# Nanobody substitutions against Camelina GF14 iota

The target was 14-3-3-like protein GF14 iota isoform X1 from Camelina sativa, possibly just one domain of it. The binding site was a helical surface mixing charged and hydrophobic side chains. Every structure and binding effect described here was computed, not measured.

Target sequence: MSSSGSDKERETFVYMTKLSEQAERYDEMVETMKKVARVNSELTVEERNRLSVGYKNVIRARRASWKIMSSIKQNEECKGNESNVKHIKGYRQKVEDELANICQDILKPH

Starting nanobody (114 residues): QVQLVESGGGLVQAEGSLRLSCLVSGDPVDLLYIGWYRQAPGKQREFVARILDNGGIEYADSVRGRFTISKDNSKKTLYLQMGSLQPEDTAVYYCRLVGDLPYWGQGTQVTVSS

Predicted structure:
């Protein structure tokens, strides 16, 4: 009878994933969908598609951030603000590192 | 699937020049940038130069004025023209493409002798 509590917990995580998708909170959506996978080793086709949608949106947000940082960097370079350029480079690198980590998550076998 | 193949590395004397090439096979999706990194023995891989999707070009301070990055889209090839080479430029040079996924080449050795 231990699977009844696990099934209910899984259903809650699936529901929360749907809510986070509707709320456009994609980082949370991906993390909650990973919890579904930990409760059960096999995701349904729909669940795998939802995880993929979550990852695509998380990646899109990071790519947008990277492009914004690049535009700000160029503007600060034109102004000669070298200290700010250094800060922007550091922040953009953090975003690029997050992108790399997300891409590694996608390539992992489940 | 994107693949990157570097070529043009070798042994060159200080103050010499080399041109590196990176052949891009496949069709990268949503290109962010393409560029060059290098890794000297015992050091971490470091940025050298890149071309952004909007055409903007960036150089590391250590190579600005000596290296020129360019590309030929018809040949799907990225270039790094390296001039005024110094022993400190000795490294494995890697092509890097970041699109919807990141890619590395296998690298090409550049050795600058004094």
């Amino acid at each position: 009878m231990s699977s009844s509590g696990s099934d209910k917990e899984r259903e809650t995580f699936v529901y929360m994933t749907k809510l986070s998708e509707q709320a456009e909170r994609y980082d949370e959506m991906v993390e909650t969908m990973k919890k579904v996978a930990r409760v059960n080793s096999e995701l349904t086709v729909e669940e795998r598609n939802r995880l993929s949608v979550g990852y695509k949106n998380v990646i899109r947000a990071r790519r947008a951030s990277w492009k914004i940082m690049s535009s700000i960097k160029q503007n600060e370079e034109c102004k000669g603000n070298e200290s700010n350029v250094k800060h922007i480079k550091g922040y953009r690198q953090k975003v690029e590192d997050e992108l790399a980590n997300i891409c590694q998550d996608i390539l992992k076998p489940h | 699937q994107v693949q990157l193949v570097e070529s043009g590395g070798g042994l060159v004397q200080a103050e010499g020049s080399l041109r590196l090439s990176c052949l891009v096979s496949g069709d990268p999706v949503d290109l962010l940038y393409i560029g060059w990194y290098r890794q000297a023995p015992g050091k971490q891989r470091e940025f050298v130069a890149r071309i952004l999707d909007n055409g903007g070009i960036e150089y590391a301070d250590s190579v600005r004025g000596r290296f020129t990055i360019s590309k030929d889209n018809s040949k799907k090839t990225l270039y790094l023209q390296m001039g005024s080479l110094q022993p400190e430029d000795t490294a494995v040079y890697y092509c890097r493409l970041v699109g919807d996924l990141p890619y590395w080449g296998q690298g090409t050795q550049v050795t600058v002798s004094s």

Numbering is sequential along each chain rather than following an antibody scheme. The starting nanobody lay against target R63, W66 and K67, with salt bridges also reaching K73, R92 and E96. All substitutions were made in the binder, each trial building on the running best.

## Trial 1: L31P

Binder L31, in CDR1, only grazed target R63. Checked in silico, L31P looked like an upgrade and became the running best. Proline touched R63 just as lightly, but neighboring binder D30 gained salt bridges to target R63 and K67. Proline restricts the backbone, which may have positioned that aspartate.

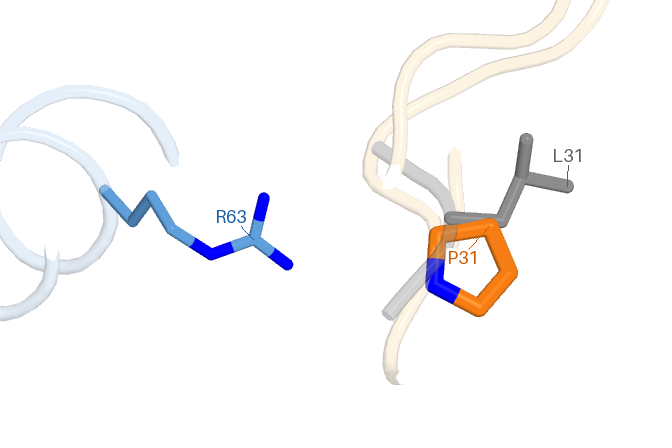
L31P near target R63, with the old side chain gray, the new one orange and target residues blue. The close-ups each come from a single predicted structure, whose polar contacts are dashed; the discussion ignores those that don't recur across predictions.

## Trial 2: D53A

Binder D53, in CDR2, formed a salt bridge with target K67. When D53A was introduced into the running best, predicted binding weakened, so D53 stayed. Alanine made no lasting contact, probably because a methyl group offered neither charge nor reach.

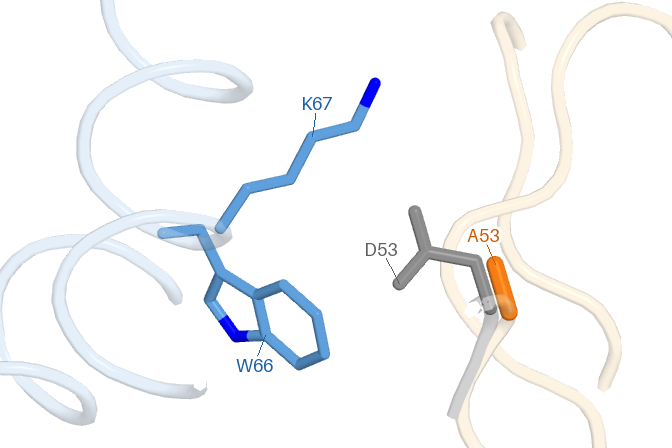
D53A beside target W66 and K67.

## Trial 3: G99S

Binder G99, in CDR3, hydrogen-bonded to target R63 through its backbone. Compared with the running best, the G99S binder showed a large loss of predicted affinity and was dropped. It could not be placed reliably on the target. The loop may need a backbone shape, or a close approach, that glycine alone readily allows.

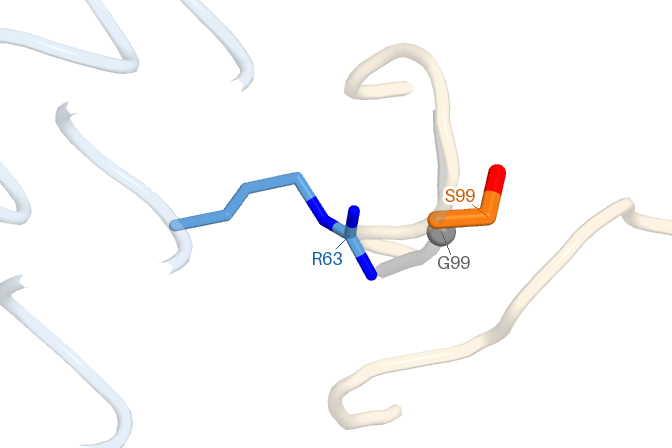
G99S beside target R63.

## Trial 4: L52F

Binder L52, in CDR2, rested against target W66. Here L52F sharply lowered predicted binding, and leucine was retained. No convincing complex emerged, suggesting that a rigid, flat ring fitted poorly where the branched leucine had sat.

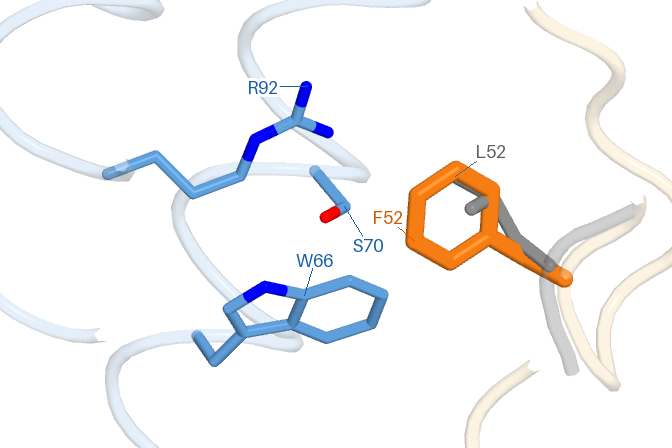
L52F laid onto the earlier design's pose, with target W66, S70 and R92.

## Trial 5: D100W

Binder D100, in CDR3, made only glancing contact with target R63. The modeled complex suggested that D100W tightened binding, and it was carried forward. Tryptophan lay across target K56, I59, R60 and R63. Lysine and arginine have long hydrocarbon stems beneath their charges, so this basic patch likely gave the broad indole ring a good packing surface.

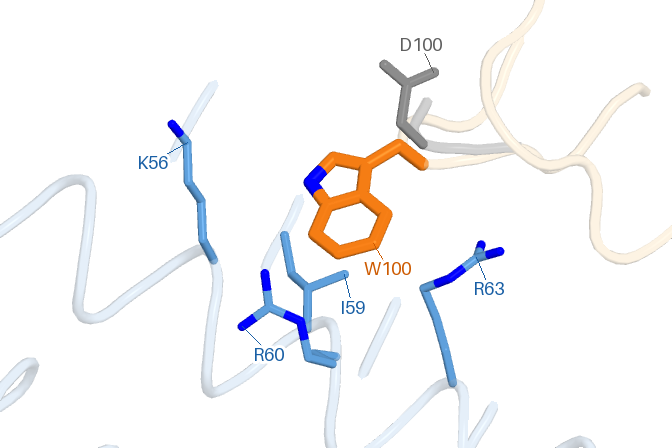
D100W with target K56, I59, R60 and R63.

## Trial 6: L32Y

Binder L32, in CDR1, nestled against target R63, W66 and K67. In silico, L32Y looked like a major downgrade and was discarded. The variant had no dependable binding pose. Leucine was already closely surrounded, so the longer, polar-tipped tyrosine probably lacked room.

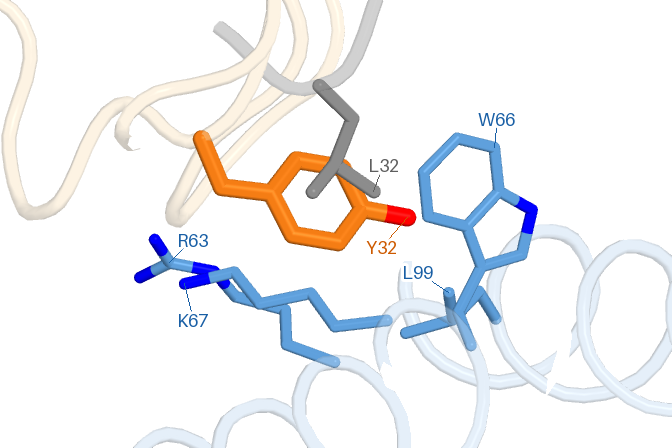
L32Y among target R63, W66, K67 and L99.

## Trial 7: D53Y

Binder D53 still held its salt bridge to target K67. When D53Y was introduced, predicted binding improved, giving a new running best. Tyrosine packed against both W66 and K67 of the target. In this design, the wider contact apparently more than repaid the lost charge pair, whereas alanine had offered nothing in exchange.

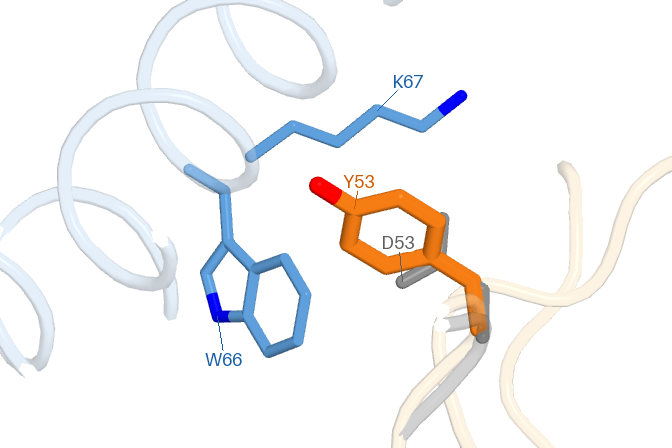
D53Y beside target W66 and K67.

## Trial 8: P102E

Binder P102, in CDR3, sat against target C103. Relative to the running best, the P102E binder showed essentially no change in predicted affinity, and proline stayed. Glutamate kept the C103 contact without forming a salt bridge, suggesting that this contact did not depend on the proline ring.

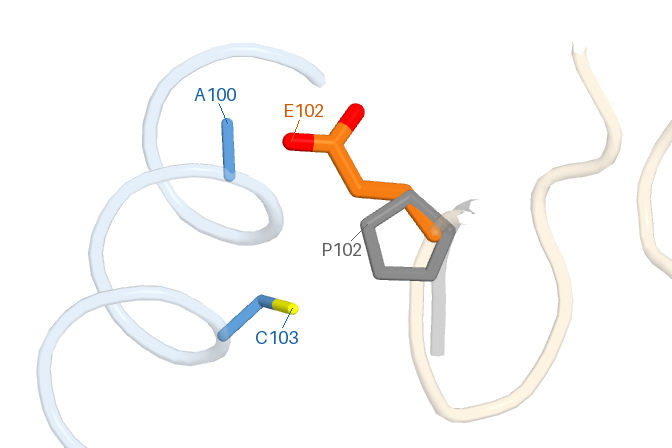
P102E near target A100 and C103.

## Trial 9: Y33W

Binder Y33, in CDR1, leaned on target W66. Here Y33W kept predicted binding steady and was not adopted. Tryptophan met the same target residue and no other, so its extra ring area seemingly went unused.

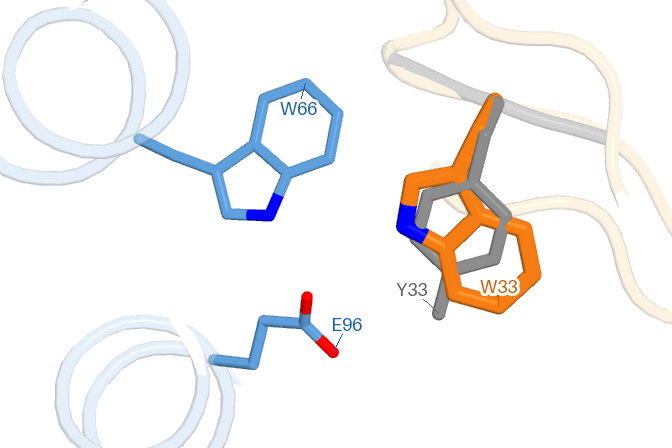
Y33W with target W66 and E96.

## Trial 10: L52H

Binder L52 remained in contact with target W66. Modeling suggested that L52H greatly loosened binding, leaving the running best unchanged. As with phenylalanine, the binder's placement became uncertain. Histidine is smaller and more polar than phenylalanine, so their shared flat shape may have mattered more than bulk.

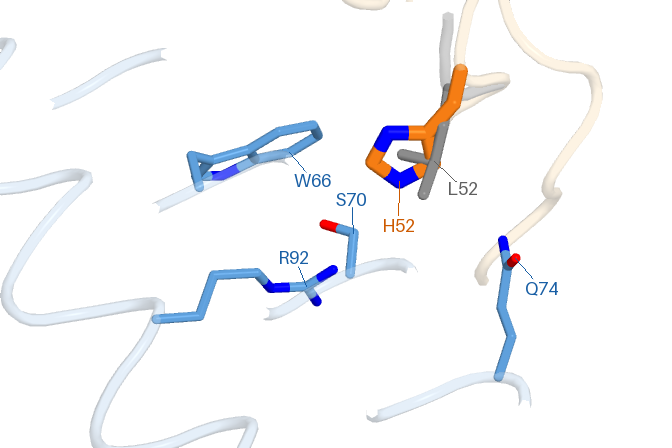
L52H superimposed on the earlier design's pose, with target W66, S70, Q74 and R92.

## Trial 11: Y53W

Binder Y53 lay against target W66 and K67. Checked in silico, Y53W looked like a wash, so tyrosine stayed. Tryptophan kept those contacts and extended to target S70, but reaching that small polar residue apparently added little.

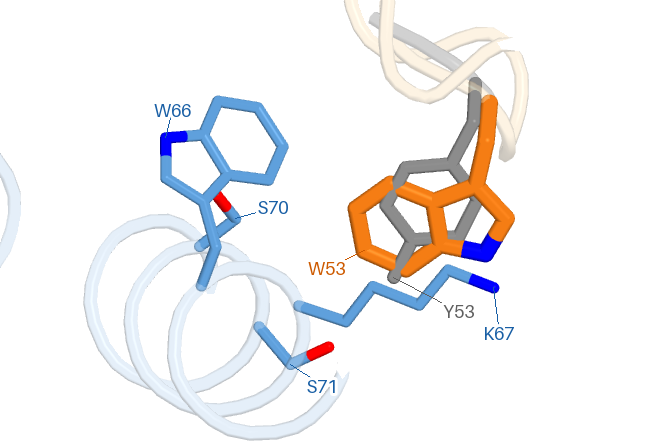
Y53W with target W66, K67, S70 and S71.

## Trial 12: L52I

Binder L52, the leucine against target W66, was next exchanged for its isomer. With L52I in the running best, predicted binding was essentially unchanged, and leucine remained. Isoleucine preserved the W66 contact, consistent with a spot that accepts branched aliphatic side chains more readily than rings.

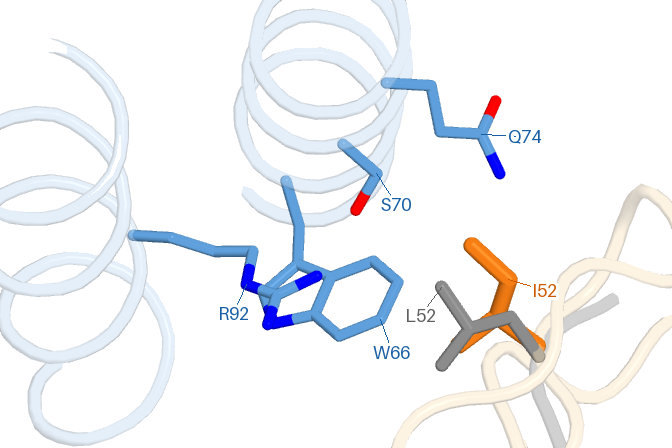
L52I with target W66, S70, Q74 and R92.

## Trial 13: Y33F, V98L and P102E

Binder Y33 touched target W66, V98 in CDR3 had no persistent target contact, and P102 touched target C103. Compared with the running best, the binder carrying Y33F, V98L and P102E gained predicted affinity, and all three were kept.

F33 packed against target W66 and E96, L98 reached target L99, and E102 contacted target A100 as well as C103. Binder R96 regained a salt bridge to target E96 seen in the starting design, while binder D30 lost its bridge to K67. Added hydrophobic packing may explain the gain, but no single substitution could be credited. P102E alone had been neutral, and the others were not tried separately.

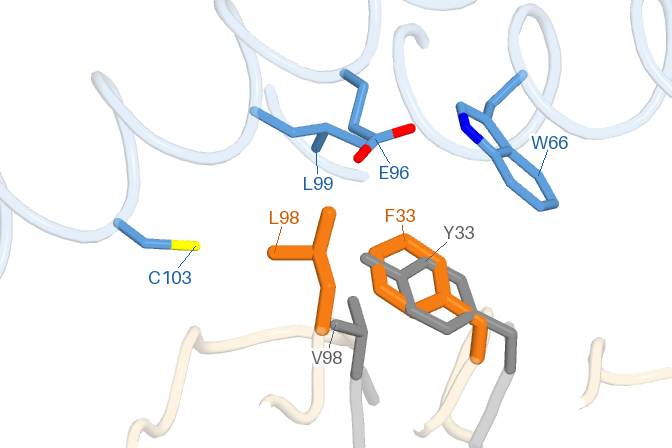
Y33F and V98L with target W66, E96, L99 and C103.

## Trial 14: F33N, L98M and W100D

Binder F33 contacted target W66 and E96, L98 met target L99, and W100 covered target K56, I59, R60 and R63. Together, F33N, L98M and W100D lowered predicted binding, and none was kept.

N33 retained only W66, M98 shifted to target C103, and D100 merely brushed I59. The salt bridge from binder R96 to target E96 also disappeared. Losing the tryptophan plausibly contributed, given trial 5, though the individual effects could not be separated.

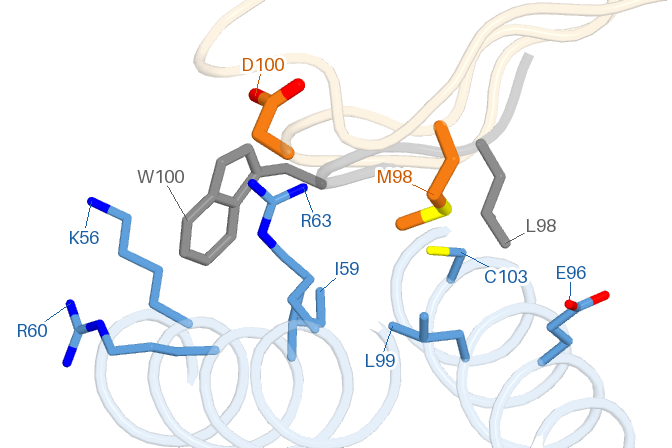
W100D and L98M with target K56, I59, R60, R63, E96, L99 and C103.

## Trial 15: E58D

Binder E58, in CDR2, formed salt bridges with target K73 and R92. The modeled complex suggested that E58D did not appreciably change binding, and glutamate stayed. The shorter aspartate kept both bridges, probably because its long, flexible partners could adjust. Elsewhere, binder E102 gained a hydrogen bond to target Q104, without evident benefit.

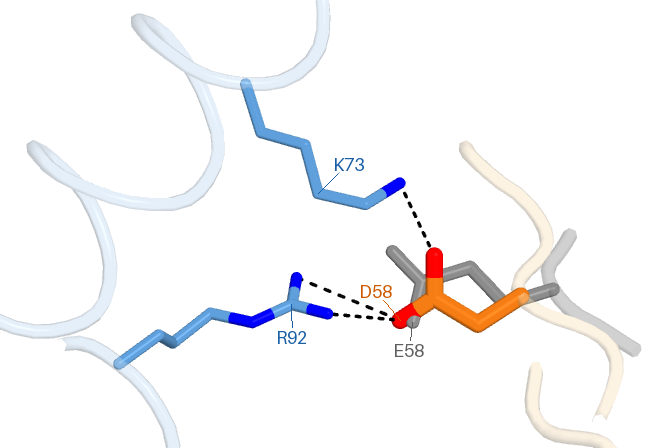
E58D with target K73 and R92.

## Trial 16: Y53D

Binder Y53 packed against target W66 and K67. Checked in silico, the reversion Y53D looked about even and was not adopted. Aspartate only skimmed those residues, and binder D30 lost its salt bridge to target R63. The contacts did not explain the tie. Tyrosine's earlier advantage may have depended on the rest of the binder, which had since changed.

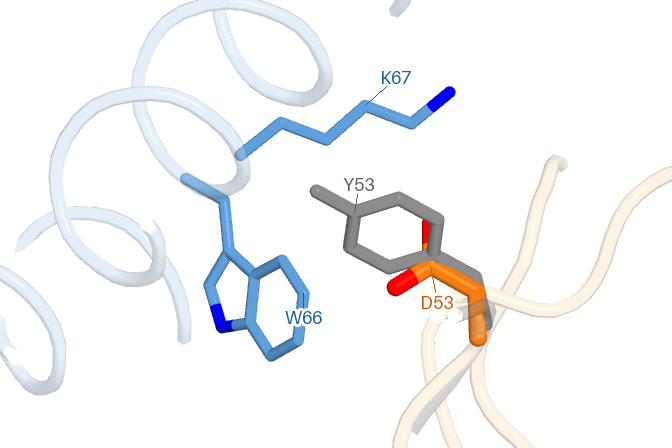
Y53D beside target W66 and K67.

## The final design

The overall best came from trial 13 and carried L31P, Y33F, D53Y, V98L, D100W and P102E. It was predicted to bind far better than the starting nanobody, with a confidently modeled interface.

Final sequence: QVQLVESGGGLVQAEGSLRLSCLVSGDPVDPLFIGWYRQAPGKQREFVARILYNGGIEYADSVRGRFTISKDNSKKTLYLQMGSLQPEDTAVYYCRLLGWLEYWGQGTQVTVSS

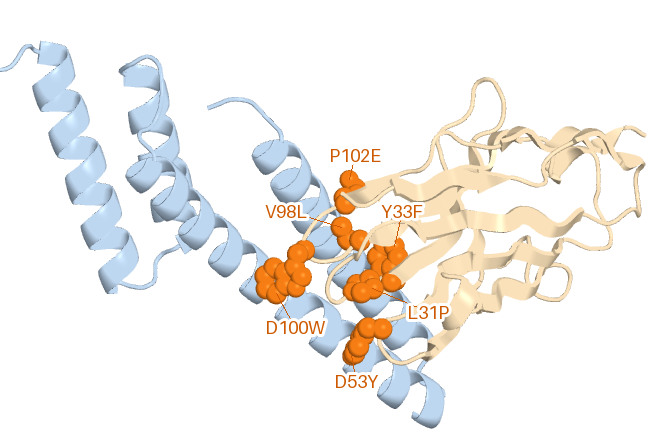
The whole final complex, with the target pale blue, the binder pale orange and side chains differing from the start as orange spheres.

## What this target wants from a binder

The predictions favored close packing around target R63, W66 and K67. This meant leucine at binder position 32, leucine or isoleucine at 52, and an aromatic residue at 33. Tyrosine or tryptophan suited 53, although aspartate matched tyrosine in the final design.

In CDR3, they favored glycine at 99 for the backbone hydrogen bond to target R63, and tryptophan at 100 across target K56, I59, R60 and R63. Binder L98 against target L99 helped only as far as a combined trial could show, and 102 accepted proline or glutamate.

Charge pairs accompanied this packing: binder D30 with target R63, apparently helped by proline at 31, either acidic residue at 58 with target K73 and R92, and binder R50 and R96 with target E96. Binder R50 also remained close to the like-charged target R92.

The predictions argued most strongly against rings at binder 52, tyrosine at 32 and serine at 99. They also disfavored alanine at 53 and, despite the basic surface nearby, aspartate in place of tryptophan at 100.